Biochemist: How does a binder cover exposed hydrophobic side chains on β-strands while also suiting the polar and charged groups among them? That is the problem at this site on a DUF424 domain-containing protein from the DPANN group.

The target sequence is: MELAIKIHSSYRNVVALADLDLVGKKFEQDKRQLDIRENFYQEKTITQEEAIQLLQQQADQDSTFNIVGPKAIETAKQAGVISEANTCTVDNIPFALKLA

The starting minibinder, 94 residues long, is: NKAKELAKELGDENSMLMKFFILLVIKEEKEDEELYKYLKENFGKSLVDFLKEFYKKNPKLYDKVKKKAKEEAKKDPNYKILIEIMDEVKKELQ

Structural biologist: All the structures and outcomes here are computed, not measured, and may be mistaken. The binder's second helix supplies most of the interface, laying M16, L17, F20, L23 and L24 across a surface that includes the target's V14, F40, L97 and L99. At one end, binder D12 and E13 pair with target R37 and K6. At the other, several binder side chains surround target Y11.

Biochemist: Each trial modifies the best design so far, the parent. What happens with L24→V/F43→N/G44→K?

Structural biologist: It ranks far worse, with no reliable binding geometry. In the parent, L24 touches target Y11, R12, T64 and L99, while the loop residue F43 rests on target L97. Valine shortens the reach, asparagine removes a ring, and lysine restricts a flexible glycine position. Any of these could contribute.

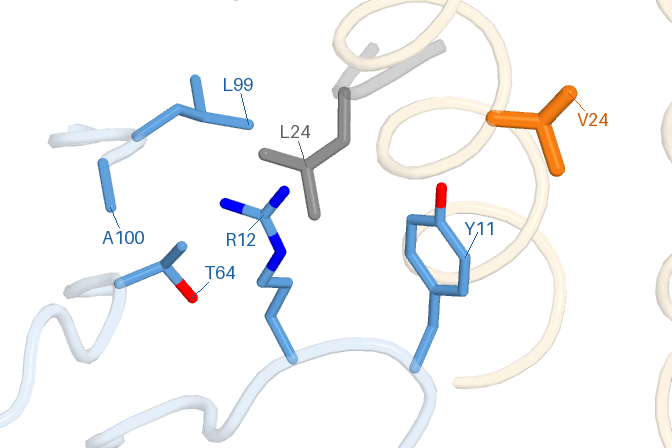
L24→V overlaid on the parent's pose near target Y11, R12, T64 and L99, with the old side chain gray, the new orange and target residues blue. Only one of the repeated predictions is pictured each time, with dashes for its possible hydrogen bonds; the discussion ignores those that don't recur across predictions.

Biochemist: And F43→G/K68→E?

Structural biologist: That scores below the parent, and its placement is uncertain. Glycine leaves no side chain to cover target L97, and glutamate reverses the charge of a helix 5 residue lying against target Y11. The two effects cannot be separated here.

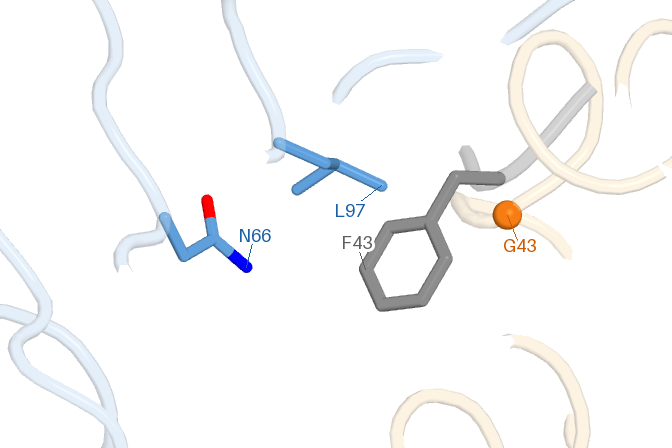
F43→G beside target N66 and L97.

Biochemist: What does F20→H do alone?

Structural biologist: It falls far below this parent. F20 sits centrally, against target V14, T64, N66, L97 and L99. A smaller, more polar ring may cover that patch poorly in this background, though there is no dependable model of the complex to show it.

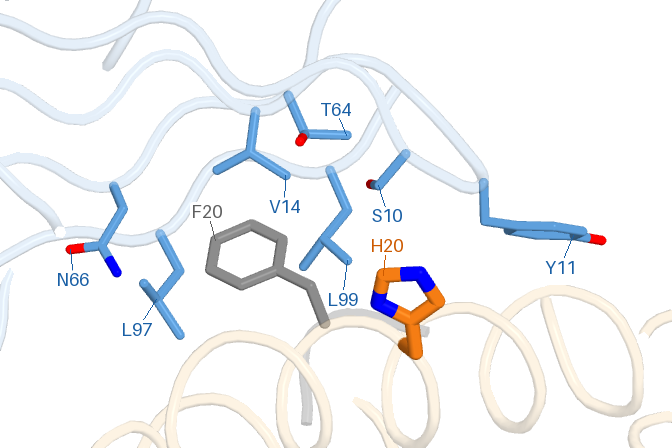
F20→H overlaid on the parent's pose among target V14, T64, N66, L97 and L99.

Biochemist: How about L17→H/L24→P/F43→H?

Structural biologist: The ranking is far worse, and no convincing arrangement emerges. Three hydrophobic contacts change together, including that of L17 with target H8, S10, V14 and F40. Proline also lacks the backbone hydrogen-bond donor that a helix uses, so it may distort helix 2.

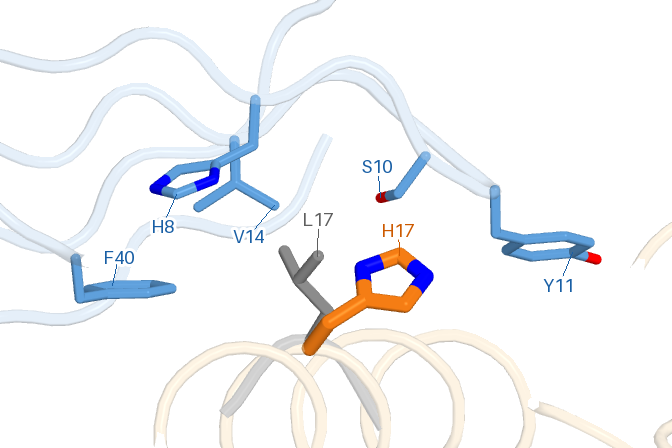
L17→H overlaid on the parent's pose near target H8, S10, V14 and F40.

Biochemist: Where does E13→L/E41→D/E72→M land?

Structural biologist: Below the parent, with its position on the target unresolved. E13 makes a salt bridge to target K6 and a hydrogen bond to target H8, and leucine can make neither. That is a plausible cost, but the other two substitutions may share responsibility.

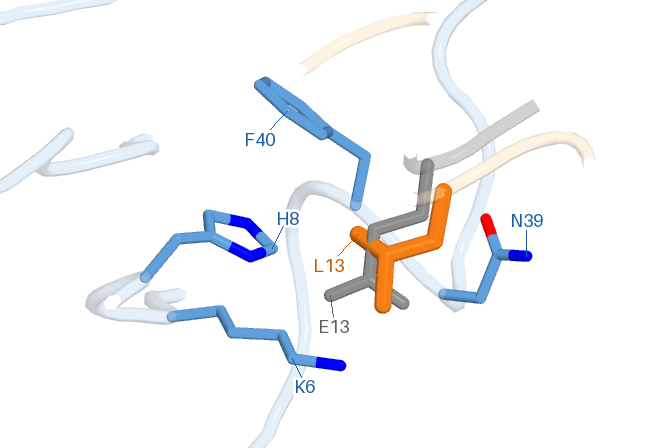
E13→L beside target K6, H8, N39 and F40.

Biochemist: What comes of F21→H/F43→Y?

Structural biologist: It ranks worse. Y43 preserves the contact with target L97, but H21 no longer rests on target Y11, and binder E28 loses its hydrogen bond to that tyrosine. This suggests poorer packing around the tyrosine, without isolating the cause.

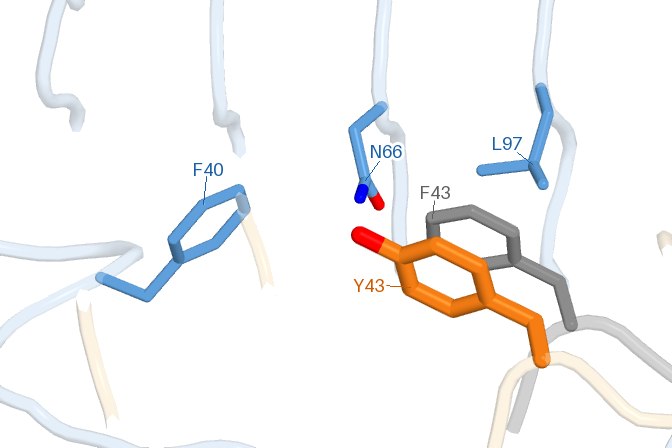
F43→Y beside target F40, N66 and L97.

Biochemist: And E41→Q, in helix 3?

Structural biologist: It scores about level, so the parent stays. Both side chains only graze target R32 and C88, so the charge seems to matter little in this design.

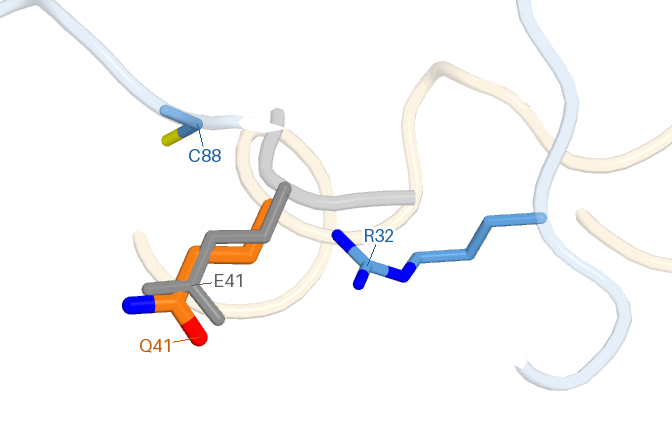
E41→Q near target R32 and C88.

Biochemist: What about Y36→E, in the same helix?

Structural biologist: That scores far above the parent and is carried forward. Glutamate touches target L99, as tyrosine does. Binder K27 now lies against that leucine too, giving up hydrogen bonds to the backbone of target L99 and A100. These modest shifts do not explain so large a gain.

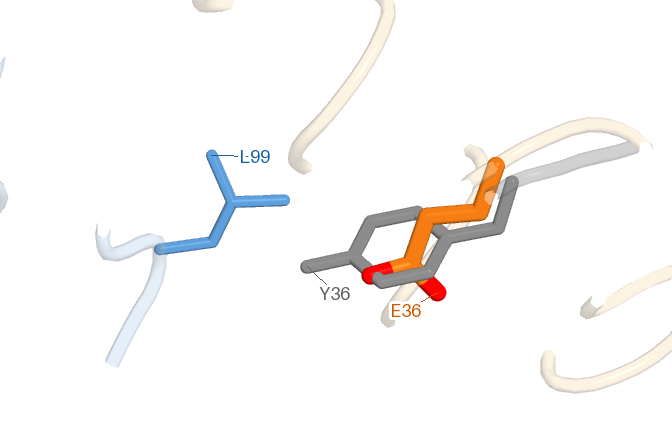
Y36→E beside target L99.

Biochemist: With E36 in place, how does E72→M fare?

Structural biologist: The ranking is essentially unchanged, and the substitution is not kept. Either side chain reaches from helix 5 to target Y11, which suggests that this contact needs no negative charge.

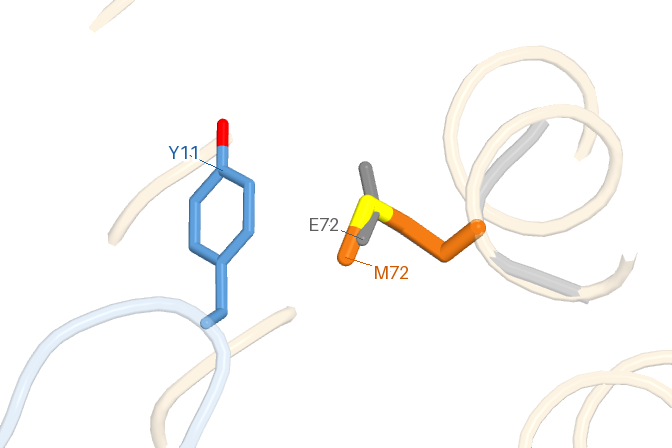
E72→M beside target Y11.

Biochemist: And E41→G?

Structural biologist: It ranks worse. In the current parent, E41 forms a salt bridge with target R32, which glycine hardly reaches. Losing that pair may matter, as may glycine's tendency to destabilize a helix.

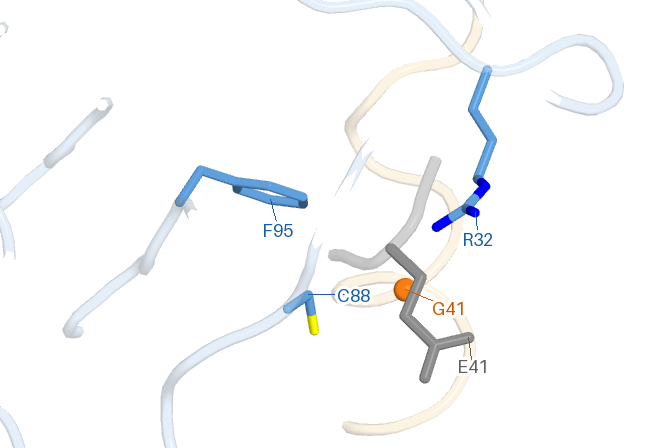
E41→G near target R32, C88 and F95.

Biochemist: What is the result of L24→F/E41→D/E72→R?

Structural biologist: It scores below the parent. F24 retains the leucine's four target neighbors, and R72 still meets target Y11. The shorter D41 loses the salt bridge to target R32, while binder K45 loses its hydrogen bond to the backbone of target K31. Keeping a charge need not preserve its pairing.

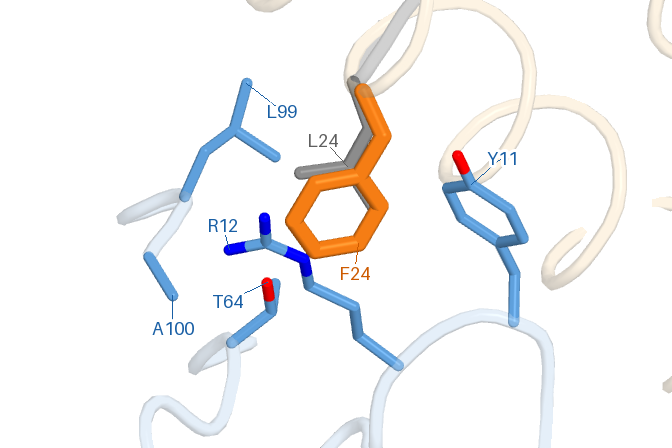
L24→F among target Y11, R12, T64, L99 and A100.

Biochemist: How does L17→A/K45→P/E72→L compare?

Structural biologist: It ranks far worse. L17 fills the space by target H8, V14 and F40, whereas alanine makes no consistent contact. Proline in the loop removes the hydrogen bond to target K31, while L72 stays on target Y11. The missing leucine bulk is a likely contributor, though it is not tested alone.

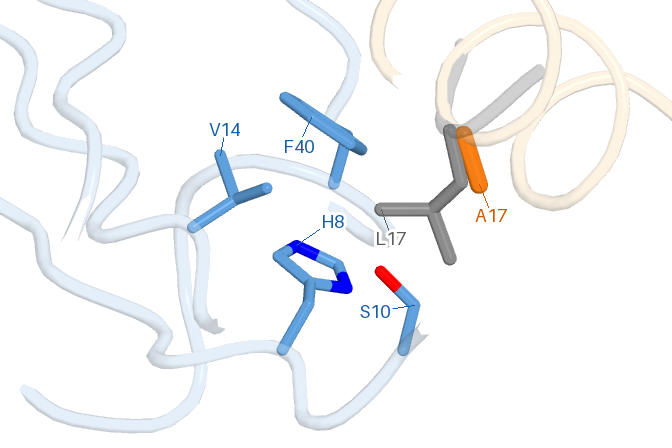
L17→A near target H8, S10, V14 and F40.

Biochemist: And E13→K/L24→K/K68→L?

Structural biologist: That comes in far below the parent. K13 replaces attraction to target K6 with a like charge. K24 finds a salt bridge to target D62 but also sits near the positive target R12, and L68 lets go of target Y11. Repulsion at two places could outweigh the new pairing.

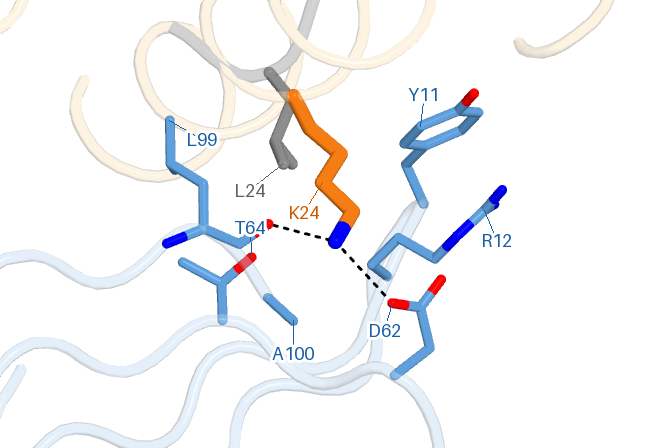
L24→K among target Y11, R12, D62 and L99.

Biochemist: What happens with D12→S/F20→H?

Structural biologist: It ranks better, and both substitutions enter the parent. S12 gives up the salt bridge to target R37 but still touches it, and gains a hydrogen bond to target N39. H20 keeps contact with target V14 and hydrogen-bonds to target N66, leaving target T64, L97 and L99.

Biochemist: Yet F20→H alone ranks far worse in the starting design.

Structural biologist: Here it has both S12 and E36 for company. They may allow a seating in which histidine finds its polar partner, but the predictions do not single out either one.

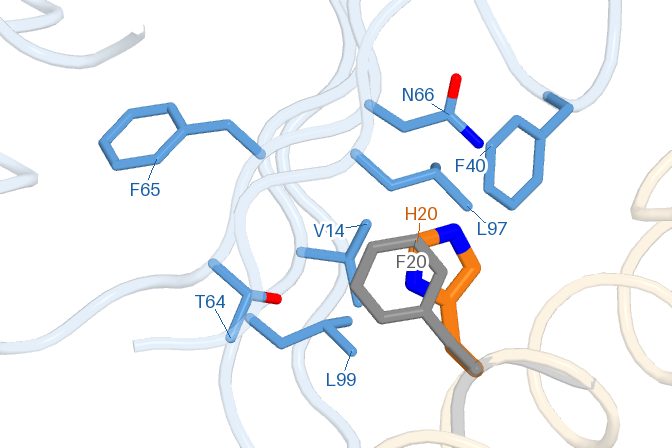
F20→H among target V14, T64, N66, L97 and L99.

Biochemist: From that parent, what about S15→V/F21→R/E41→Q?

Structural biologist: It ranks worse. Position 15 has no lasting target contact either way, R21 still lies on target Y11, and Q41 touches target C88. However, binder L24 loses target T64 and L99, and binder V25 loses target Y11, so the cost may be indirect.

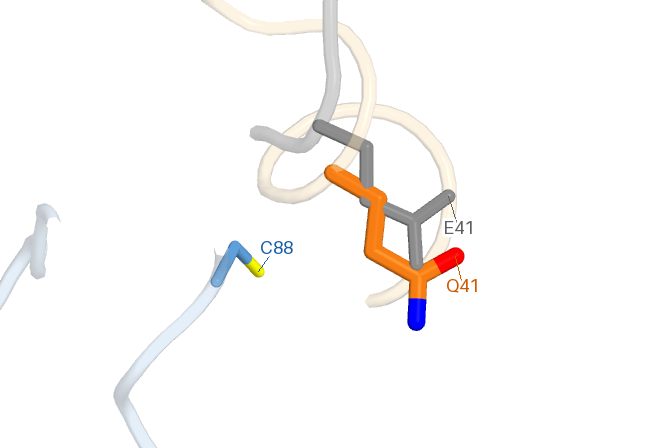
E41→Q beside target C88.

Biochemist: And K40→V/I85→F?

Structural biologist: The pair scores far below the parent and cannot be placed reliably. The long chain of K40 lies across target L97 and L99, which valine may not reach. I85, in helix 6, has no regular target contact, but a bulkier ring there might disturb the binder's fold.

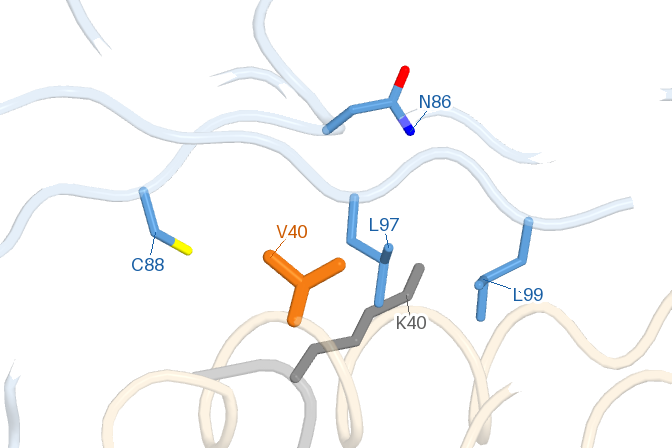
K40→V near target N86, C88, L97 and L99.

Biochemist: How does E13→L/F43→V/G44→L turn out?

Structural biologist: Far worse in rank, again without a trustworthy complex. It removes the carboxylate that pairs with target K6, shrinks the side chain on target L97, and adds bulk at a loop glycine near target Q33. Each is a possible cost.

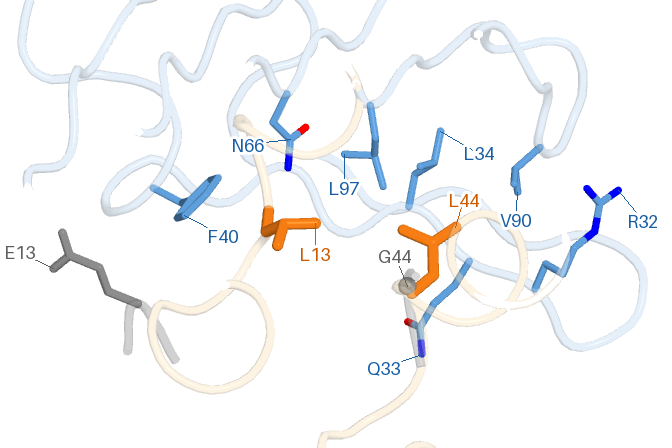
E13→L and G44→L overlaid on the parent's pose, with target R32, Q33, F40 and L97.

Biochemist: What about K27→M/K40→R/F43→Y?

Structural biologist: It scores far below the parent. M27 touches target L99 and A100, and Y43 stays on target L97, but R40 loses the lysine's close packing against both leucines. Binder L23 also loses target L99. Arginine's broad, flat end may fit poorly there despite the conserved charge, although the trial does not isolate it.

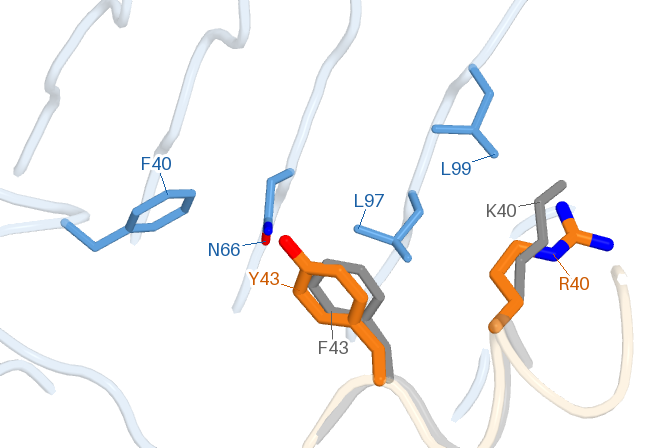
K40→R and F43→Y near target F40, N66, L97 and L99.

Biochemist: And L24→N/E41→Q/E72→M?

Structural biologist: This scores above the parent, and all three are kept. N24 stays against target Y11 and R12, trading contacts with target T64 and L99 for a hydrogen bond to the backbone of target A100. Binder K27 bonds to that backbone too. Q41 only brushes target R32, and M72 maintains the contact with target Y11. Those two substitutions are each about neutral in earlier parents, which hints at N24, but a combined effect remains possible.

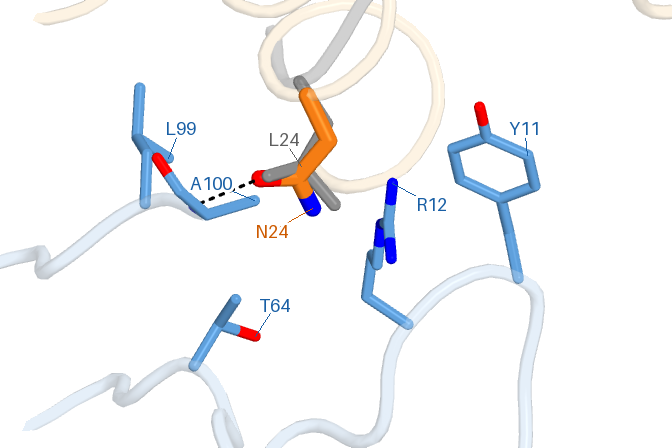
L24→N among target Y11, R12, T64, L99 and A100.

Biochemist: Which design is best overall?

Structural biologist: That last one, which carries D12→S/F20→H/L24→N/Y36→E/E41→Q/E72→M. It ranks far better than the start, and its interface is predicted with confidence.

Its sequence is: NKAKELAKELGSENSMLMKHFILNVIKEEKEDEELEKYLKQNFGKSLVDFLKEFYKKNPKLYDKVKKKAKEMAKKDPNYKILIEIMDEVKKELQ

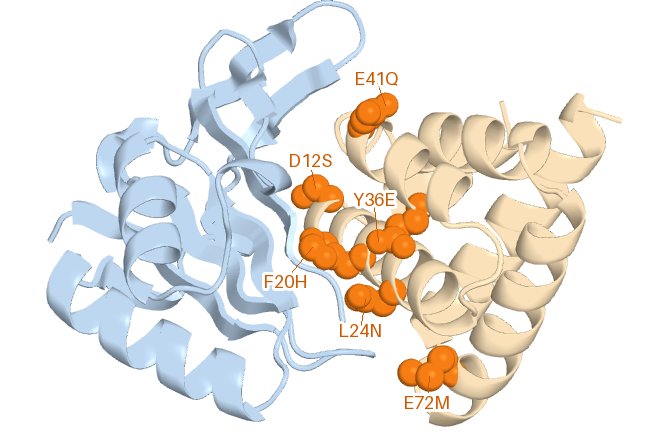
The final complex, with the target pale blue, the binder pale orange and side chains that differ from the start as orange spheres.

Biochemist: So what does this target want from a binder?

Structural biologist: The predictions favor a helix that combines hydrophobic packing with well-placed polar groups. Binder M16 and L17 cover target F40, L23 and the long chain of K40 cover target L99, and F43 reaches from the loop to target F95 and L97. Binder F21, V25, E28, K68 and M72 gather around target Y11.

The favored polar groups mostly have specific partners: binder E13 with target K6, S12 with target N39, H20 with target N66, and N24 and K27 with the backbone of target A100. Glutamate is strongly preferred to tyrosine at binder position 36, for reasons the contacts leave open, while positions 41 and 72 tolerate glutamine and methionine respectively.

The predictions disfavor designs that put positive charges beside target K6 and R12, shrink binder L17, replace binder F21, K40 or F43, or introduce glycine or proline into the contacting helices, although most of that evidence comes from combined substitutions. They favor a polar residue in the hydrophobic patch only in some backgrounds, where the modelled complex gives it a hydrogen-bond partner.